# An antibody Fv against a bacterial DUF7336 domain

A tyrosine at the start of a helix was the landmark of this site on a bacterial DUF7336 domain-containing protein. In the starting antibody Fv, heavy-chain loops surrounded its ring and reached across neighboring strands, while the light chain lay farther along the helix and over a nearby proline.

Target sequence: MTHVFLLWHTHEDEDLPGGEDVKLLGVYSSYLKAEEALNASLTQPGFRDQPAGLEIATYELDRREWTEGYITVRKE

Starting design: VH: QVQLVQSGAEVKKPGASVKVSCKASGYDFTGYPIHWVRQAPGQGLEWMGYIVPIDDETKYNEKFKGKATMTSDTSASTAYMELSSLRSDDTAVYYCARYEGRSRYFAYWGQGTTVTVSS VL: DIVMTQSPSTLSASVGDRVTITCKASQSISYALAWYQQKPGKAPKLLISDAMNLQSGVPSRFSGSGSGTEFTLTISSLQPDDFATYFCQQYIITDPTFGQGTKLEIK

Predicted structure:
Amino acid sequence: MTHVFLLWHTHEDEDLPGGEDVKLLGVYSSYLKAEEALNASLTQPGFRDQPAGLEIATYELDRREWTEGYITVRKE
Amino acid sequence: QVQLVQSGAEVKKPGASVKVSCKASGYDFTGYPIHWVRQAPGQGLEWMGYIVPIDDETKYNEKFKGKATMTSDTSASTAYMELSSLRSDDTAVYYCARYEGRSRYFAYWGQGTTVTVSS
Amino acid sequence: DIVMTQSPSTLSASVGDRVTITCKASQSISYALAWYQQKPGKAPKLLISDAMNLQSGVPSRFSGSGSGTEFTLTISSLQPDDFATYFCQQYIITDPTFGQGTKLEIK
Repeated sequence: MTHVFLLWHTHEDEDLPGGEDVKLLGVYSSYLKAEEALNASLTQPGFRDQPAGLEIATYELDRREWTEGYITVRKE
Repeated sequence: QVQLVQSGAEVKKPGASVKVSCKASGYDFTGYPIHWVRQAPGQGLEWMGYIVPIDDETKYNEKFKGKATMTSDTSASTAYMELSSLRSDDTAVYYCARYEGRSRYFAYWGQGTTVTVSS
Repeated sequence: DIVMTQSPSTLSASVGDRVTITCKASQSISYALAWYQQKPGKAPKLLISDAMNLQSGVPSRFSGSGSGTEFTLTISSLQPDDFATYFCQQYIITDPTFGQGTKLEIK
């Protein structure tokens, strides 16, 4: 197994900090299993009201995603 | 820039097969399913199924099981759809397409491949 | 399967007209509805997502409305470039379905 499928939900609402609320609903070993979970979520409050917020994303296992460091810049 | 470029038009006789290609560029090919959509002459759009290139998992619309076989070649960033035992009612334009990413509507389409089946 | 039914099948109109195309779903799809424009020999082009969100580069004379089972695409002042076929598509569930299309013709 070299990859996984993540089921995400984003609730966009201008009254929220940053304009959205993001939830990870599950991690799945196949795209079809993630789809089953997506469709099942449509019976639940919140998700059924914002159904376009459901997304399946593919991630490789054991892959470093942040390949460069960062610098915090402060102005006084 | 996401691009999907399909193979050229095909003319086939009944009983033959055809393999349509869809070459992807401008994104990580393994990160998104490639969907196939059919449009018969003068008709609407019909979803045929998809392939997940990272592991070759497929899902077919029941109507096209046994007719269509979807494959991919990750090293060529190319998806394929083979249609077998062609009949005249398989005459159509076949599109590959990809979701926008966040939502399940098709932002990216190939230019279409016309397959004509005639005796 | 969720059946998407468009009306009318063909619409004749003149430049400058306001036109409305209707898409009905066989069950509630909330706002998970996209509209596409297709010109002869070309792939569909995404116009509107989430029933009413206009895509970048699409003229503001296009608008969408509706939720649940009934949706409309409106062109407020028809231009020559707008004569095409229009399709709706549901994406409430993972198996998408499309409307049969509405052909918009010059009168």

All structures and binding outcomes were computational predictions, and none was measured. Each mutant was built on the running best, initially the starting design, and compared with it in silico. Residues are numbered sequentially along each chain, not by an antibody scheme.

## The heavy chain around target Tyr31

The heavy-chain change V52L lengthened a CDR-H2 valine that rested against target Phe5 and Tyr31. The calculation was indifferent to it, and valine stayed. Leucine met the same rings, while heavy-chain Ile54 lost contact with target Phe5, suggesting that the extra carbon only redistributed the packing.

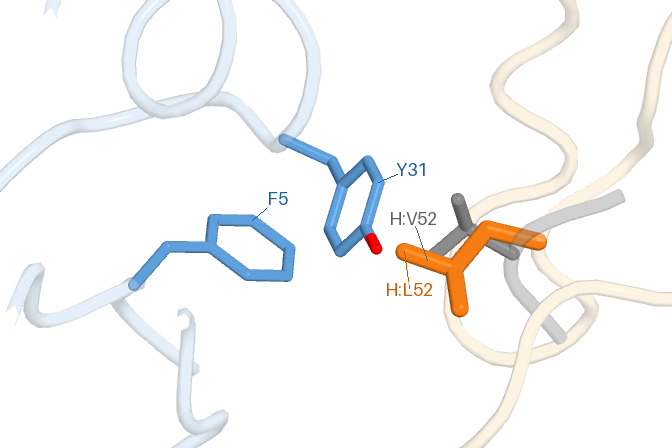
Heavy-chain V52L beside target Phe5 and Tyr31, with the old side chain in gray, the new one in orange and target residues in blue. The close-ups each come from a single predicted structure, whose polar contacts are dashed; only those that persist from model to model count as bonds in the text.

Heavy-chain E57Y replaced a glutamate that hydrogen-bonded to the backbone of target Tyr31 and Leu32 and lay against Leu32. This was predicted to destabilize the complex. Tyrosine touched both residues without those bonds, although heavy-chain Asp55 gained one to the target Tyr31 backbone. A carboxylate suits the exposed amides at the start of a helix, and a ring was probably a poor substitute.

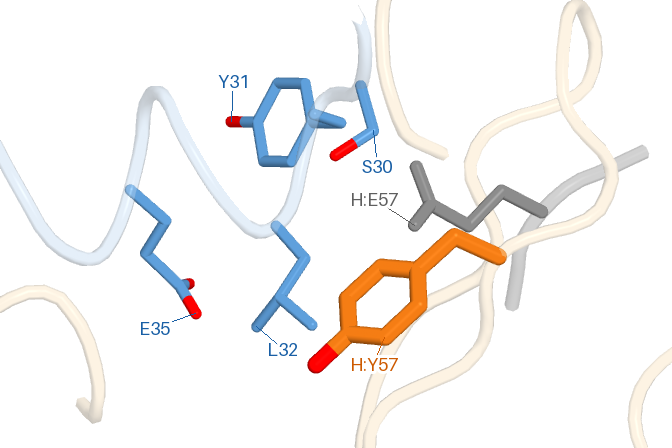
Heavy-chain E57Y with target Ser30, Tyr31, Leu32 and Glu35.

Y50L/D50I altered heavy-chain Tyr50, which contacted target Tyr31 and hydrogen-bonded to Glu35, and light-chain Asp50, which grazed target Ala52. The mutant was expected to bind about as well as before and was not kept. Leucine scarcely reached the tyrosine's partners, whereas the isoleucine and light-chain Tyr91 settled against target Ala52. Losses on one side may have offset gains on the other.

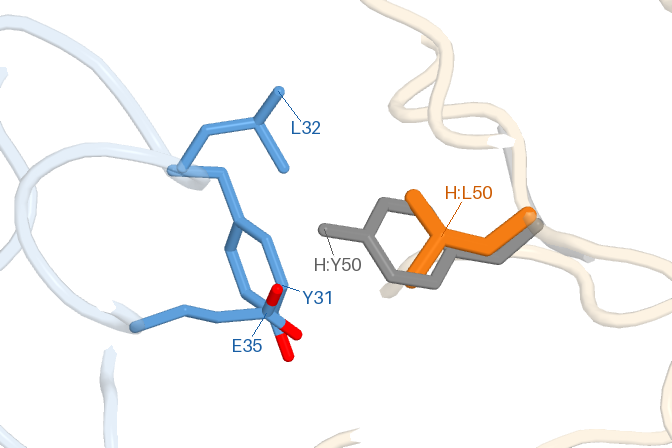
Heavy-chain Y50L with target Tyr31, Leu32 and Glu35.

## CDR-H3 and its neighbors

In G101P/Y31A, proline replaced heavy-chain Gly101, which skimmed target Glu55. Alanine replaced light-chain Tyr31, which covered target Gln50, Pro51 and Ala52 and hydrogen-bonded to Gln50. Neither gain nor loss was predicted, so the running best stood. Neither new residue held a steady target contact, though heavy-chain Arg104 gained a hydrogen bond to the target Pro51 backbone. The contacts did not readily explain why losing the ring was tolerated.

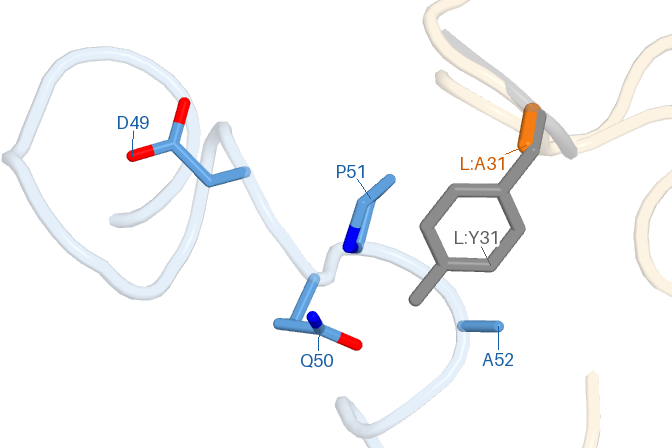
Light-chain Y31A near target Asp49, Gln50, Pro51 and Ala52.

Heavy-chain S103Y exchanged a serine that hydrogen-bonded to the backbone of target Ala52. Predicted stability stayed about level, and the change was left behind. Tyrosine leaned on that alanine instead, apparently trading a polar contact for packing of similar worth.

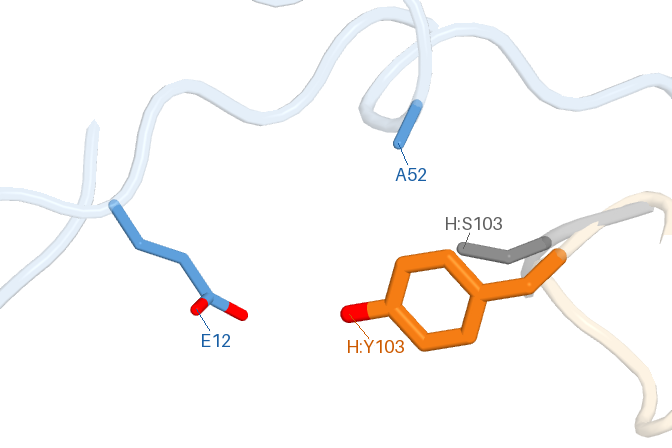
Heavy-chain S103Y near target Glu12 and Ala52.

Heavy-chain Y50K/R102N removed the tyrosine beside target Tyr31 and Glu35, together with an arginine that touched target Glu55, hydrogen-bonded to Thr10 and formed a salt bridge with Glu12. The calculation favored this mutant, which became the running best. Lys50 took over from heavy-chain Lys59 as the salt-bridge partner of target Glu35, while Asn102 kept only the Glu55 contact. Heavy-chain Asp55, Glu57 and Arg104 gained hydrogen bonds to the target's Tyr31 backbone, Ser30 and Pro51 backbone, respectively. The loops may have seated better, but neither change could be credited alone.

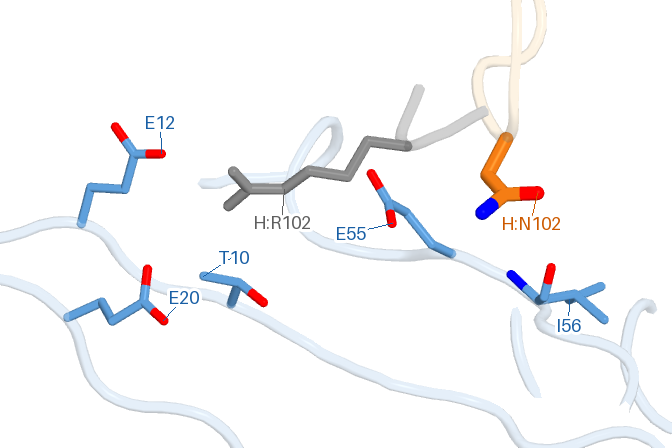
Heavy-chain R102N among target Thr10, Glu12, Glu20, Glu55 and Ile56.

## Along the helix from target Asn39 to Tyr31

Light-chain T94N altered a CDR-L3 threonine that nestled against target Glu35 and Leu38 and hydrogen-bonded to Asn39 through both backbone and side chain. The result was a large predicted loss. Asparagine still bonded to Asn39, but the packing and backbone bond disappeared. So did the bonds from heavy-chain Arg104 and light-chain Tyr31 to the target backbone at Leu54 and Ala52. Threonine's compact pairing of methyl and hydroxyl groups probably helped seat the surrounding loops.

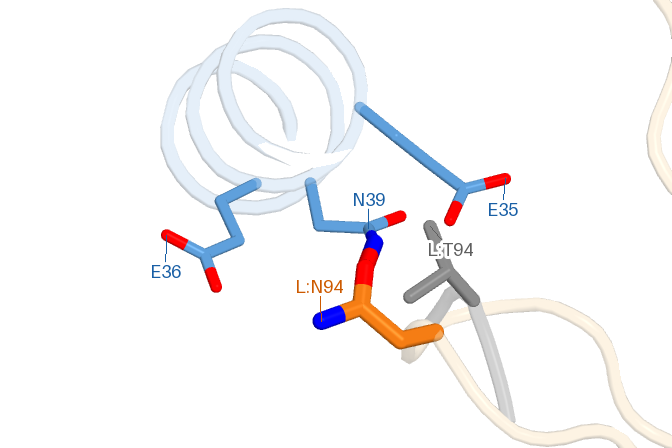
Light-chain T94N near target Glu35, Glu36 and Asn39, with the old binder superimposed on the new pose.

Heavy-chain V52Y put a ring in place of the valine, which in this background contacted target Tyr31. The mutant was expected to be a weaker binder. Tyrosine nevertheless reached target Phe5 as well as Tyr31 and hydrogen-bonded to Thr58. These contacts did not account for the loss, though so large a group may have been awkward to accommodate.

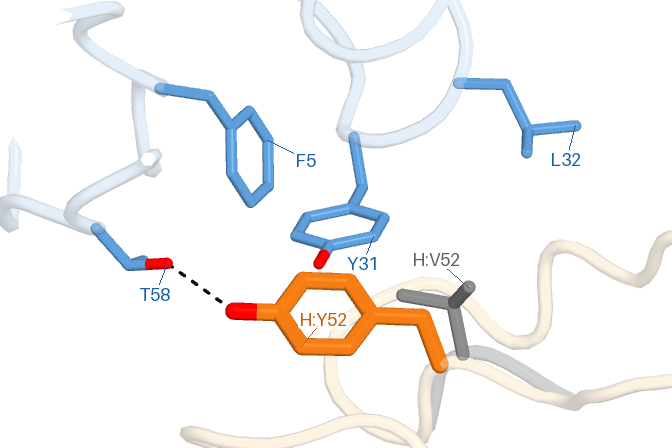
Heavy-chain V52Y with target Phe5, Tyr31, Leu32 and Thr58.

Heavy-chain D55E added a methylene to an aspartate that hydrogen-bonded to the backbone of target Tyr31. It was disfavored by the calculation. Glutamate lay against target Phe5 instead, and heavy-chain Glu57 also lost its bond to the target Tyr31 backbone. With charge unchanged, the likely cause was a longer reach that upset the polar network at the helix start.

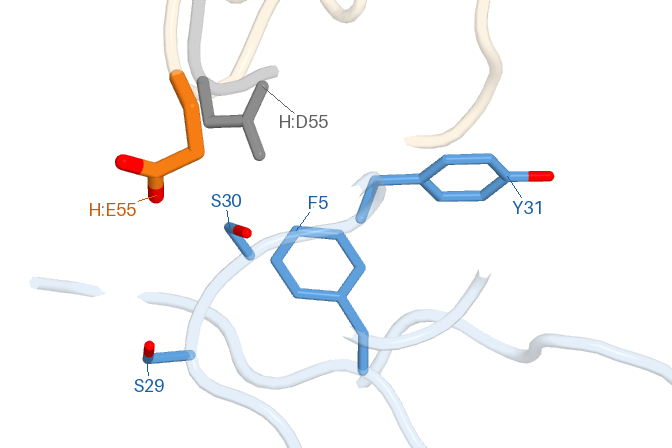
Heavy-chain D55E near target Phe5, Ser29, Ser30 and Tyr31.

Heavy-chain E57V/T58L replaced the glutamate bonded to target Ser30 and the Tyr31 and Leu32 backbone, along with a threonine that brushed Leu32. The pair was predicted to destabilize the complex severely. Valine retained only packing against target Leu32, and the new leucine found no lasting partner. Lost hydrogen bonds at the helix start would fit both this mutant and E57Y, although the share of T58L was unknown.

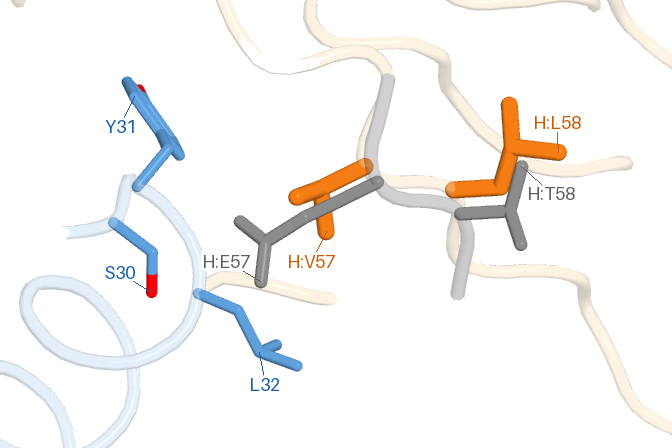
Heavy-chain E57V/T58L beside target Ser30, Tyr31 and Leu32.

## The light chain at target Pro51 and Leu42

Light-chain A32V enlarged a CDR-L1 alanine that only just reached target Pro51. It brought a predicted gain and joined the running best. Valine made fuller contact with the proline, and heavy-chain Asn102 extended its contacts to target Ile56 and Ala57. The closer nonpolar fit apparently outweighed the losses, which included hydrogen bonds from heavy-chain Arg104 to the target Pro51 backbone and from light-chain Tyr31 to target Gln50.

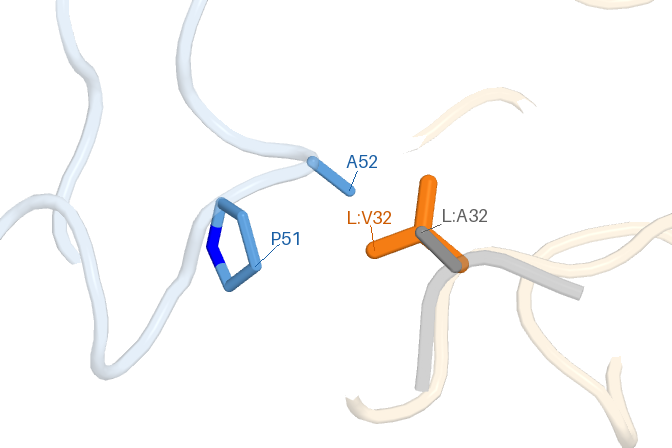
Light-chain A32V beside target Pro51 and Ala52.

Light-chain I93Y replaced an isoleucine that now had only glancing contact with target Asn39 and Leu42. The calculation showed no clear preference, and isoleucine remained. Tyrosine lay more fully against both residues, but that added contact seemed to be worth little.

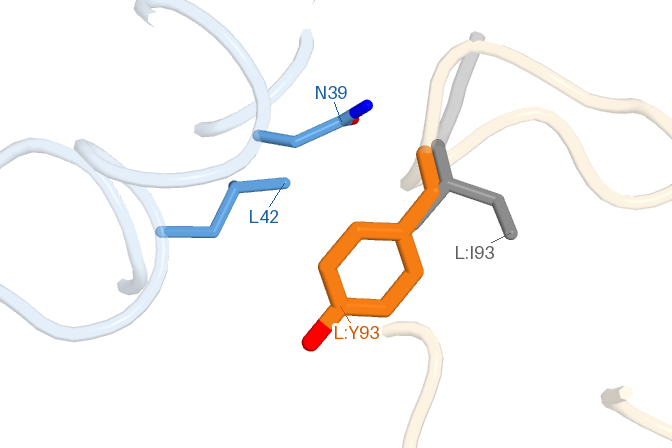
Light-chain I93Y beside target Asn39 and Leu42.

## The heavy chain across helix and strands

Heavy-chain K50L removed the lysine that formed a salt bridge with target Glu35. This was predicted to stabilize the complex, and the mutant became the running best. Leucine rested on target Tyr31, heavy-chain Val52 regained target Phe5, and heavy-chain Asp55 hydrogen-bonded to target His3. Nonpolar packing may have served better than a charge here, especially with heavy-chain Lys59 available to pair with target Glu35. Leucine had shown no advantage in Y50L/D50I, but there it replaced tyrosine in a different background.

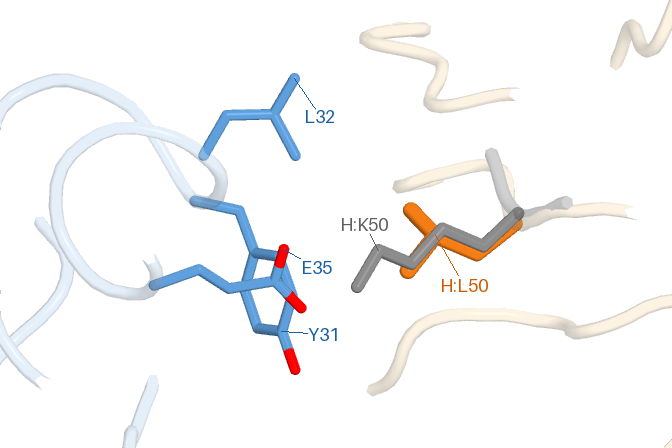
Heavy-chain K50L with target Tyr31, Leu32 and Glu35.

Heavy-chain S103R introduced a positive charge where serine lightly touched target Glu55. Predicted binding was essentially unchanged, and serine was retained. Arginine's contact was just as marginal, and no salt bridge formed, which probably explained the lack of benefit.

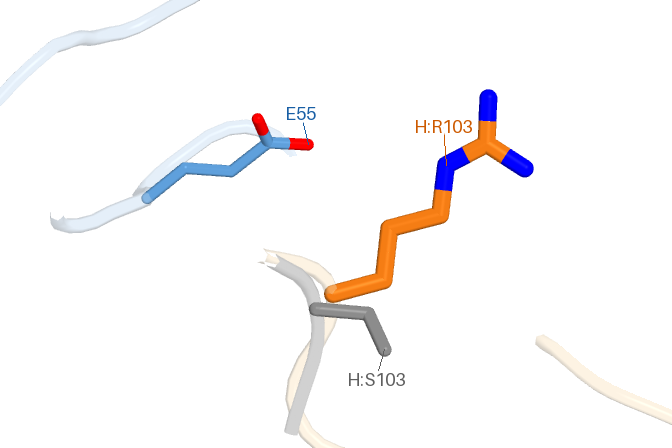
Heavy-chain S103R near target Glu55.

Heavy-chain I54V trimmed an isoleucine lying on the target strand residues His3 and Phe5. The mutant was expected to be a comparable binder and was not carried forward. Valine kept both partners, although heavy-chain Asp55 lost its hold on target His3. The smaller branched side chain seemed sufficient for this patch.

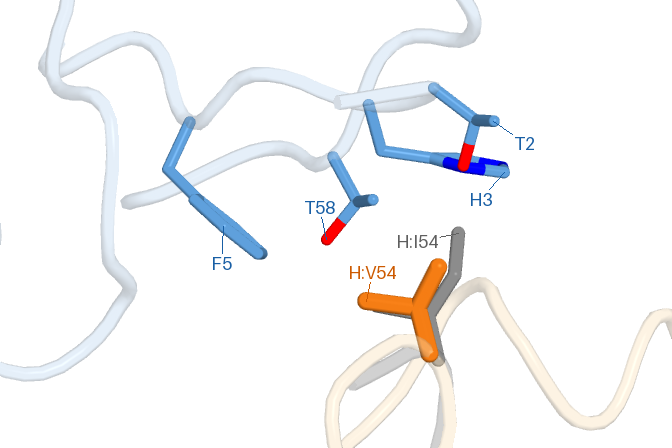
Heavy-chain I54V with target Thr2, His3, Phe5 and Thr58.

## The rim beside target Leu42 and Leu32

Light-chain I93L swapped the isoleucine at the fringe of target Asn39 and Leu42 for its isomer. The change was neutral in the calculation and was not adopted. Leucine touched them just as faintly, so the position of the branch presumably mattered little.

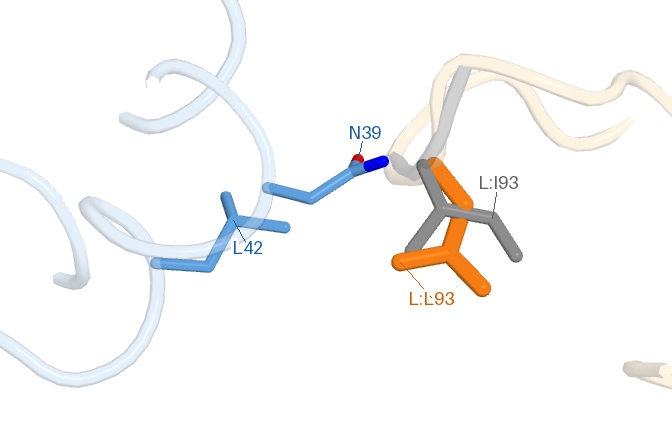
Light-chain I93L near target Asn39 and Leu42.

Heavy-chain T58V put a methyl in place of the hydroxyl of the threonine that brushed target Leu32. No appreciable shift in stability was predicted, and the running best stood. Valine remained just as peripheral, suggesting that the hydroxyl contributed little to the interface.

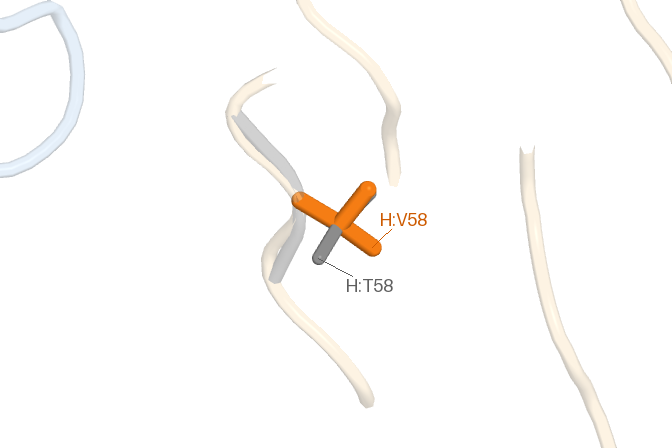
Heavy-chain T58V, with no target residue close enough to be drawn.

## What the site asked of a binder

The best design of the series carried heavy-chain Y50L/R102N and light-chain A32V. It was expected to be a much stronger binder than the starting design, and its interface was predicted with confidence.

Best design: VH: QVQLVQSGAEVKKPGASVKVSCKASGYDFTGYPIHWVRQAPGQGLEWMGLIVPIDDETKYNEKFKGKATMTSDTSASTAYMELSSLRSDDTAVYYCARYEGNSRYFAYWGQGTTVTVSS VL: DIVMTQSPSTLSASVGDRVTITCKASQSISYVLAWYQQKPGKAPKLLISDAMNLQSGVPSRFSGSGSGTEFTLTISSLQPDDFATYFCQQYIITDPTFGQGTKLEIK

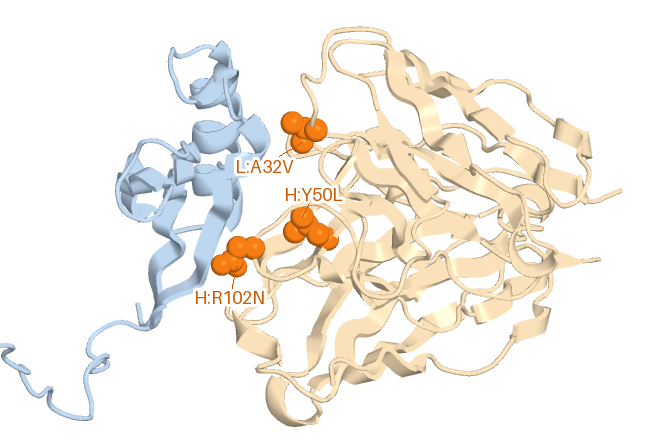
The whole final complex, with the target in pale blue, the binder in pale orange and the side chains that differ from the start as orange spheres.

The predictions favored precise polar contacts along the target helix. Heavy-chain Glu57 engaged target Ser30 and the Tyr31 and Leu32 backbone, with the short Asp55 nearby, while light-chain Thr94 fitted against target Glu35, Leu38 and Asn39. Heavy-chain Lys59 paired with target Glu35 and heavy-chain Arg104 bonded to the target Leu54 backbone, though neither was varied.

Around these contacts, the calculation preferred modest aliphatic side chains: heavy-chain Leu50 and Val52 at target Tyr31, isoleucine or valine at heavy-chain position 54 over target His3 and Phe5, and light-chain Val32 on target Pro51. Heavy-chain Asn102 lay along the target strand from Glu55 to Ala57, but was tested only as part of a pair.

The predictions argued against removing the carboxylate of heavy-chain Glu57, lengthening heavy-chain Asp55, placing tyrosine at heavy-chain position 52 or exchanging light-chain Thr94 for asparagine. They gave no reason to add bulk at heavy-chain position 103 or light-chain position 93.